Mutations in a minibinder against an Opitutae DUF5069 protein

The target is a DUF5069 domain-containing protein from Opitutae.

Target sequence: MNNYNYQKGLKIVWEKAVGLYREGKRNSSSFFNISEREFLKSIGASAQEIYDFAEDYVGGEEPDFTTFALIQSIRRQYFLEEQKAVVSKRKVVTNDLPPKEAEVEGIEWLPRIIPKALAKLRGEMPDDLMYCCGGDRRFFKQHDIHPAEFLQLAWKHENNESAVVSWVSRQSKSANQTVPS

Starting binder: GHRNHSEEERRRIEEIVERLLDRAEEFARKYGQSFVARIVEHIRANYDDLSDEEIDRLLILILRLVIQQGNEERRLAEEIRSLIREYRRVALGE

Structure prediction before any mutation:
Amino acid sequence: MNNYNYQKGLKIVWEKAVGLYREGKRNSSSFFNISEREFLKSIGASAQEIYDFAEDYVGGEEPDFTTFALIQSIRRQYFLEEQKAVVSKRKVVTNDLPPKEAEVEGIEWLPRIIPKALAKLRGEMPDDLMYCCGGDRRFFKQHDIHPAEFLQLAWKHENNESAVVSWVSRQSKSANQTVPS
Amino acid sequence: GHRNHSEEERRRIEEIVERLLDRAEEFARKYGQSFVARIVEHIRANYDDLSDEEIDRLLILILRLVIQQGNEERRLAEEIRSLIREYRRVALGE
Repeated sequence: MNNYNYQKGLKIVWEKAVGLYREGKRNSSSFFNISEREFLKSIGASAQEIYDFAEDYVGGEEPDFTTFALIQSIRRQYFLEEQKAVVSKRKVVTNDLPPKEAEVEGIEWLPRIIPKALAKLRGEMPDDLMYCCGGDRRFFKQHDIHPAEFLQLAWKHENNESAVVSWVSRQSKSANQTVPS
Repeated sequence: GHRNHSEEERRRIEEIVERLLDRAEEFARKYGQSFVARIVEHIRANYDDLSDEEIDRLLILILRLVIQQGNEERRLAEEIRSLIREYRRVALGE
């Protein structure tokens, strides 16, 4: 295997997935060769995750590579430091997530995106969910939050959901105070 | 891709970015701001492939995170803001 540094490996797999998706390929399990699959395993990522980011990027030009890379770098750090490079055997069940209209302290979507962020952080996303999907991106834009910033916040307060809620509430108030006239 | 820059402009741009990233890295260590550290690493690893506009957006994000740290880093935020303004003038033609 070529000596990938982690950052260059991310770019290689992302560019390959974007290219294959543009060519009309739709089977994520066939996107990557053995070396690329070993790289993904080494950083706690799955082919399906890379496929999902490529699909959204091709369809709407977001999330871009920088956003993808920052998200995956945080997942990689959690994988190596907290999980000791051992992949979780658990998956979140999609229908157990709070509904899209759920709110906490008047903030719609927040009850849903918190467990999604934790699932992404832990490598426990089911194949039919994507962290930083269209709905997640609308939430982030509304509250002036970067998707990777939120993932890092979820890690910082992994066992204290109320701290995440409080942070978002303060962040949301700041963003609303700068709303153009 | 990078805009067309003279050799002198390229050296100045790289100097501005390097100074900013050094200060951001110091900030990240001092306050345990892991996300800032991730941004610094990303810019350093991908500098040649990032457009001037992508770099600008990342520098603005660093500035926001420094400002959010609170008043004790006001001087650093002012310094980073000044460096971003100079970056935009030289790299983005603003």

All structures and outcomes here are computed predictions, not measurements.

The first trial puts tyrosine in place of both Glu41 and Arg64 of the binder. Glu41, in helix 2, grazes target Gln7, while Arg64, in helix 3, forms salt bridges with target Asp144 and Glu149 and hydrogen-bonds to the Asp144 backbone. Binding is predicted to be disfavoured relative to the parent, meaning the best design so far. Tyr41 reaches target Asn3, Tyr4 and Gln7, and Tyr64 hydrogen-bonds to target Gln171. Losing the salt bridges probably outweighs these gains, though neither mutation is tested alone.

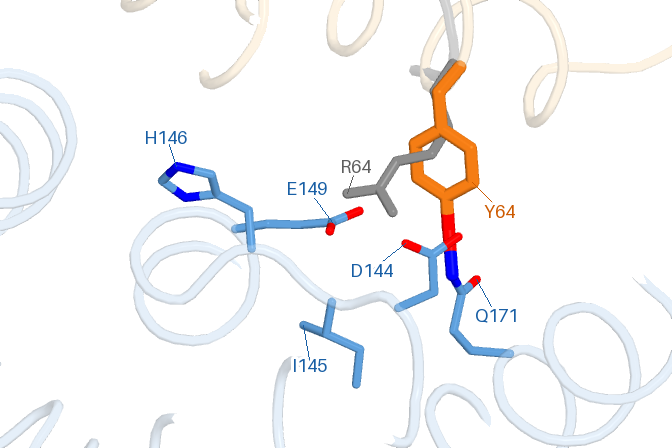
Tyrosine (orange) in place of Arg64 (gray), with target residues including Asp144, Glu149 and Gln171 in blue. Each close-up shows one of several predicted models, with close polar atoms joined by dashes; the discussion ignores those that don't recur across predictions.

Next comes threonine in place of Ser34, a helix 2 residue at the edge of contact with target Gln152. Compared with the parent, it is predicted to preserve affinity. Thr34 hydrogen-bonds to Gln152, but that may do little more than replace a bond to water. Serine stays.

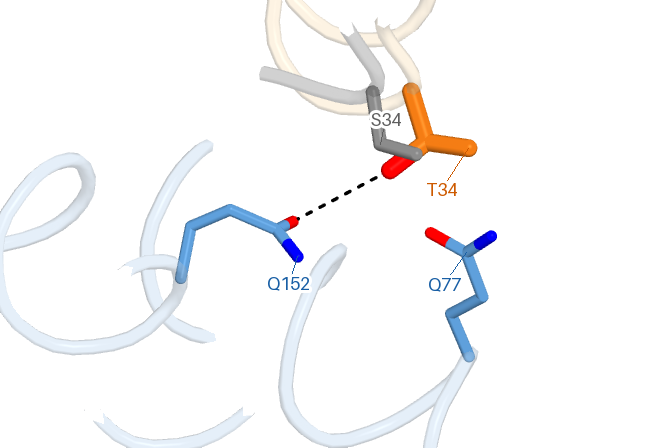
Threonine in place of Ser34, with target Gln77 and Gln152.

Glutamate in place of Arg64 reverses the charge facing target Asp144 and Glu149. The predicted change in binding is a large decrease. The salt bridges and backbone hydrogen bond vanish, Glu64 lies near the similarly charged Asp144, and binder Arg75 meets target Arg170. Trading attraction for repulsion at this acidic patch is the likely cause.

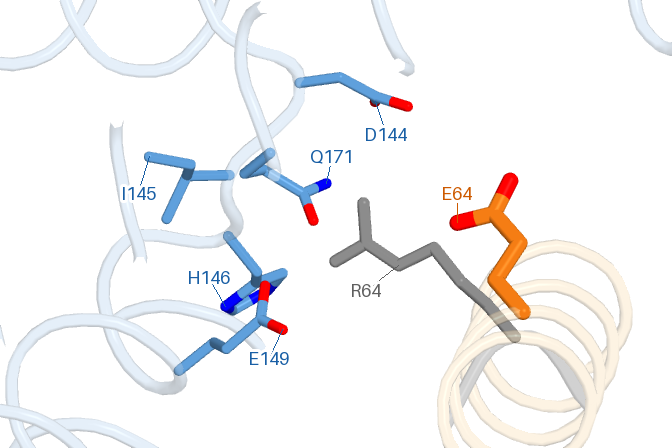
Glutamate in place of Arg64, with target Asp144, His146 and Glu149.

The fourth trial combines tryptophan in place of Ile39 with asparagine in place of Leu61. Ile39, in helix 2, rests on target Leu70, and Leu61, in helix 3, on target His146. Here predicted binding suffers badly. The variant cannot be placed reliably on the target, so there are no contacts to interpret. The bulky ring, the polar amide or both could disrupt nonpolar packing.

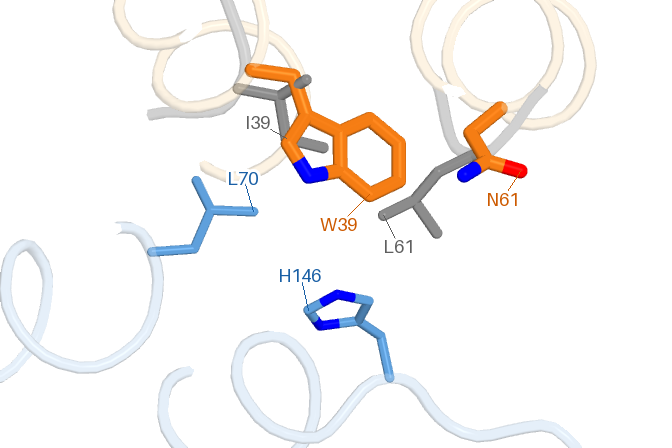
Tryptophan in place of Ile39 and asparagine in place of Leu61, overlaid on the parent's pose with target Leu70 and His146.

Arginine in place of Asp49 alters a helix 2 residue that lies against target Lys11 and forms a salt bridge with it. In the modelled complex, this is an affinity-reducing mutation. Arg49 still touches Lys11, but now positive faces positive. That probably costs more than is recovered through new contacts at binder Arg38 and Glu41.

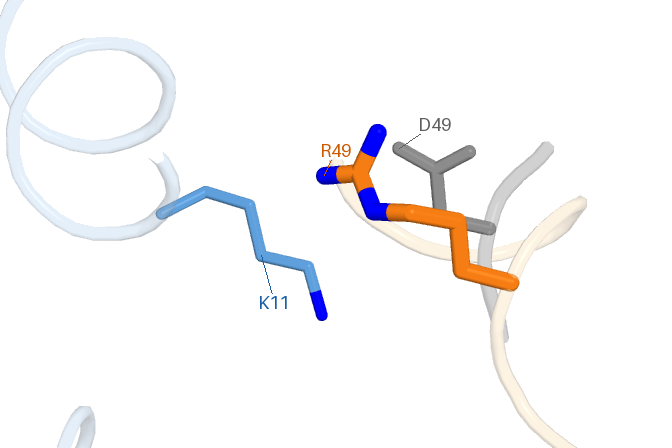
Arginine in place of Asp49, with target Lys11.

The next pair is arginine in place of Glu41, which skims target Gln7, and alanine in place of Arg64, the partner of target Asp144 and Glu149. Interaction with the target is predicted to be strongly disfavoured. No dependable bound arrangement emerges. Alanine cannot supply the salt bridges, which fits the earlier results at this position, although Arg41 may share the blame.

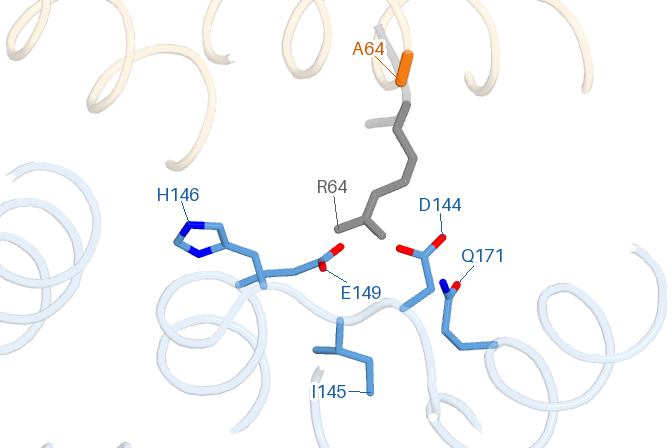
Alanine in place of Arg64, overlaid on the parent's pose with target Asp144 and Glu149.

In helix 3, valine in place of Ile60 comes with methionine in place of Gln68. Ile60 has no consistent partner on the target, while Gln68 hydrogen-bonds to target Gln171. The pair is expected to leave affinity about where the parent has it. Val60 stays out of the interface, and Met68 leans on target Trp167, so nonpolar contact may compensate for the lost hydrogen bond. Neither is kept.

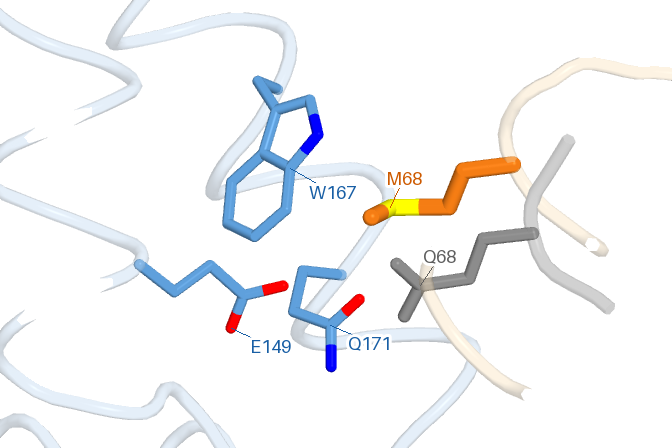
Methionine in place of Gln68, with target Glu149, Trp167 and Gln171.

The eighth trial puts alanine in place of Arg38 and leucine in place of Ala45, both in helix 2. Arg38 touches target Ser73 and hydrogen-bonds to target Gln77, and Ala45 touches target Gln7. Computed binding increases, and this variant becomes the parent. Ala38 only brushes target Leu70 and Ser73, while Leu45 reaches target Tyr4 as well as Gln7. Shedding a long charged side chain might let the helix settle, or leucine might add useful packing, but this trial cannot separate the two.

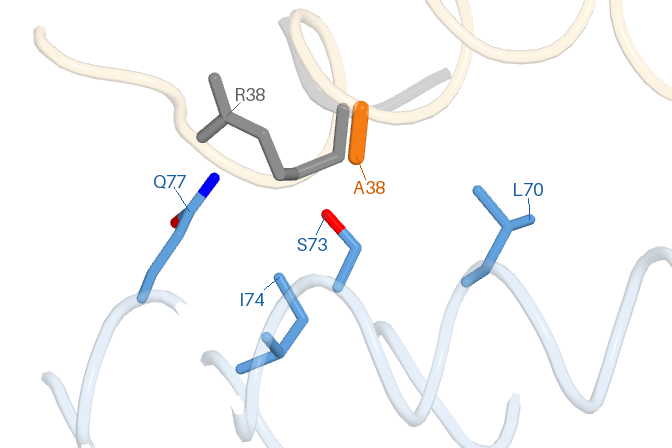
Alanine in place of Arg38, with target Leu70, Ser73 and Gln77.

On that parent, valine in place of Ala38, beside target Leu70 and Ser73, is paired with leucine in place of Arg64, at target Asp144 and Glu149. Modelled binding suffers heavily. Val38 sits against Ser73, Leu64 contacts target Pro180, and binder Ile39 loses Leu70. The missing salt bridges are again the likeliest explanation, though valine could contribute.

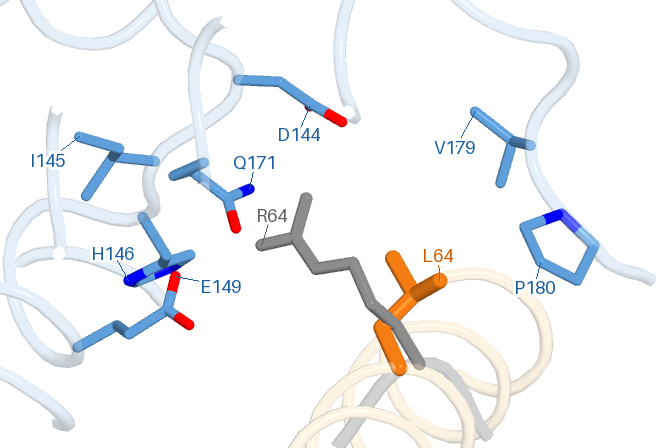
Leucine in place of Arg64, with target Asp144, Glu149 and Pro180.

Leucine in place of Phe35 changes a helix 2 residue nestled among target Leu70, Ala148, Glu149 and Gln152. This is predicted to be an affinity-enhancing mutation, and it is carried forward. Leu35 keeps the packing against Leu70, Ala148 and Glu149, adds target Ile74, and hydrogen-bonds through its backbone to Gln152. Binder Gln33, Glu41 and the Ala38 backbone gain hydrogen bonds to target Gln152, Asn5 and Gln7 respectively, while binder Leu45 loses target Tyr4. The smaller aliphatic side chain seems to seat the whole helix better.

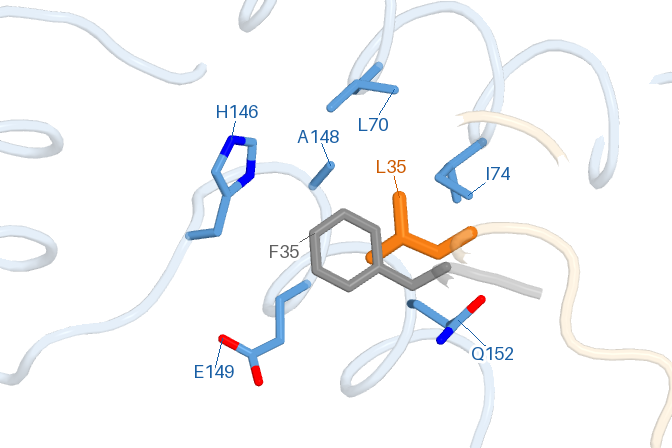
Leucine in place of Phe35, with target Leu70, Ile74, Ala148 and Gln152.

Alanine in place of Leu45 restores the starting residue at a position now touching target Gln7 and Lys8. Interaction with the target is predicted to be essentially unaffected. Ala45 retains Gln7, and contacts shift elsewhere along helix 2 with little net effect. This suggests that the eighth trial's gain owes more to Ala38, although the background has since changed. The parent keeps Leu45.

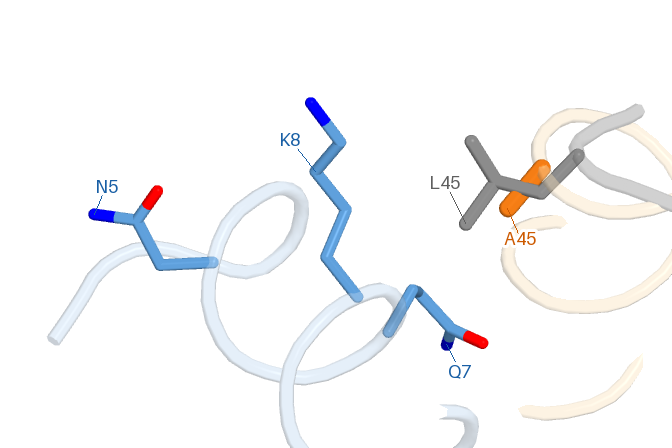
Alanine in place of Leu45, with target Asn5, Gln7 and Lys8.

Lysine in place of Gln33 alters a binder loop residue that hydrogen-bonds to target Gln152. Compared with the parent, it is predicted to reduce affinity. Lys33 gives up that bond and lies against target Gln77. A neutral amide, able both to donate and to accept hydrogen bonds, is probably the better partner for Gln152.

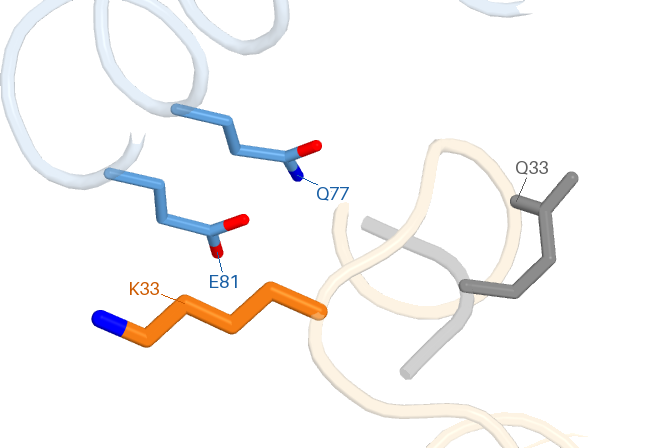
Lysine in place of Gln33, with the parent overlaid on the variant's pose beside target Gln77 and Glu81.

Isoleucine in place of Leu61 moves the branch point of the side chain resting on target His146. The computed change in binding is negligible. Ile61 still meets His146, although binder Gln68 loses a hydrogen bond that it makes to target Glu149 in the parent. Either aliphatic shape appears adequate against the ring, and leucine stays.

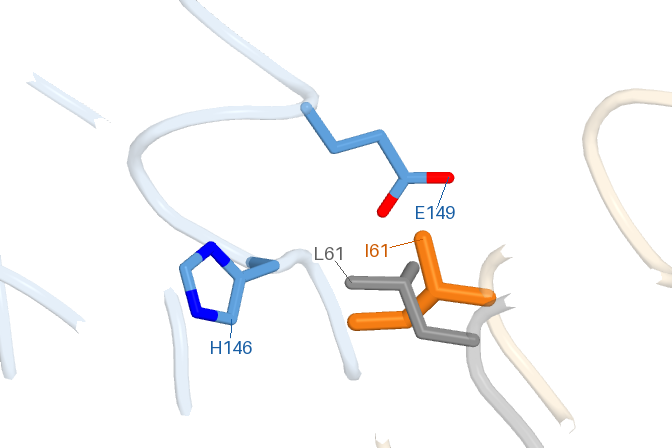
Isoleucine in place of Leu61, with target His146 and Glu149.

Tyrosine in place of Leu35 revisits the site lined by target Leu70, Ile74, Ala148 and Glu149. With this mutation, predicted binding suffers greatly. Tyr35 hydrogen-bonds to target His146 but loses Leu70, and the hydrogen bonds from binder Gln33, Ala38 and Glu41 disappear. Together with the phenylalanine result, this suggests that an aromatic ring is too bulky for helix 2 to sit well, and burying a hydroxyl may add to the cost.

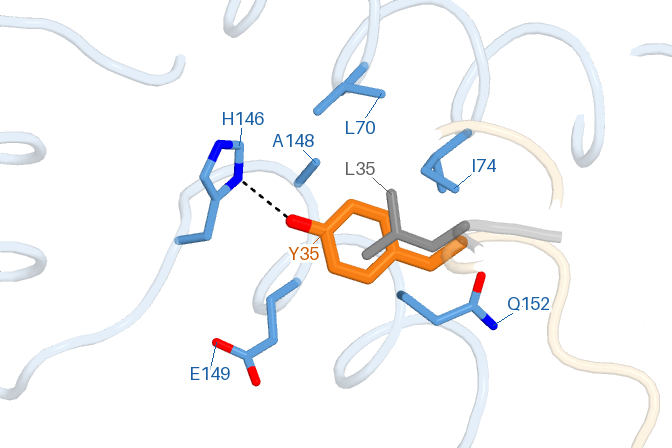
Tyrosine in place of Leu35, with target Leu70, Ile74, His146 and Glu149.

Methionine in place of Glu41 replaces a side chain that hydrogen-bonds to target Asn5 and touches target Gln7. In the modelled complex, the mutation is roughly affinity-neutral. Met41 lies against target Tyr4 instead, apparently an even exchange of polar for nonpolar contact. Glutamate is retained.

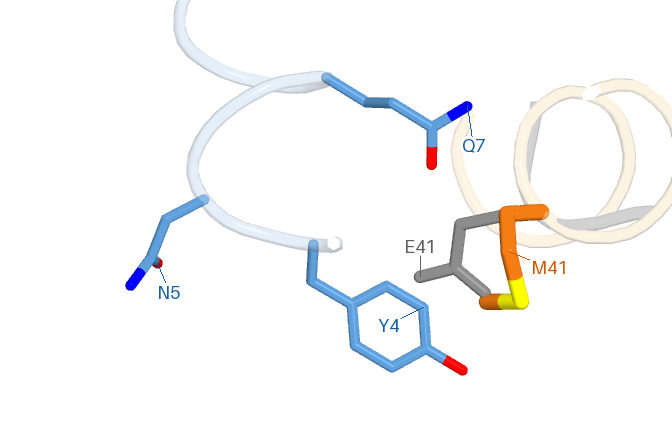
Methionine in place of Glu41, with target Tyr4, Asn5 and Gln7.

Phenylalanine in place of Ile39 enlarges a side chain in contact with target Leu70. Binding is predicted to be strongly disfavoured. Phe39 still touches Leu70, but binder Leu35 no longer does, and the backbone hydrogen bonds from binder Leu35 and Ala38 are lost. The ring probably displaces its neighbours, which would also fit the earlier variant containing tryptophan here.

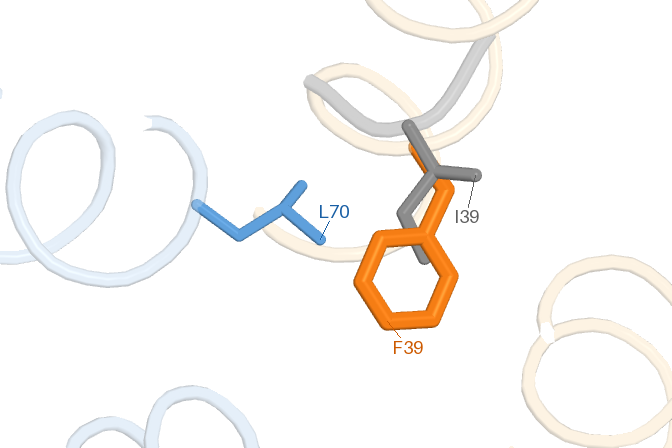
Phenylalanine in place of Ile39, with target Leu70.

The best design overall has leucine in place of Phe35, alanine in place of Arg38 and leucine in place of Ala45. It is predicted to bind far better than the starting binder, and its interface is modelled with confidence.

Final binder: GHRNHSEEERRRIEEIVERLLDRAEEFARKYGQSLVAAIVEHIRLNYDDLSDEEIDRLLILILRLVIQQGNEERRLAEEIRSLIREYRRVALGE

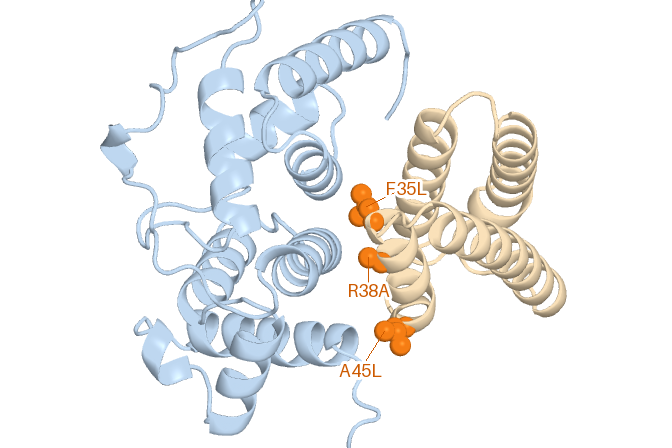
The final complex, with the target pale blue, the binder pale orange and the side chains that differ from the start as orange spheres.

Against this target, the predictions favour compact nonpolar side chains on binder helix 2: leucine at 35 against target Leu70, Ile74 and Ala148, isoleucine at 39 against Leu70, and probably alanine at 38. They also favour complementary charges, above all binder Arg64 against target Asp144 and Glu149, along with binder Asp49 against target Lys11. Glutamine is preferred to lysine at binder position 33, where it bonds to target Gln152, and either leucine or isoleucine serves at 61 against target His146. Binder His42 and Leu58 contact target Thr66, but their importance is untested.

Binder positions 34, 41, 45, 60 and 68 each tolerate at least one alternative. The predictions argue against aromatic rings at 35 or 39, positive charge at 49, and giving up Arg64, even where the replacement makes new contacts of its own.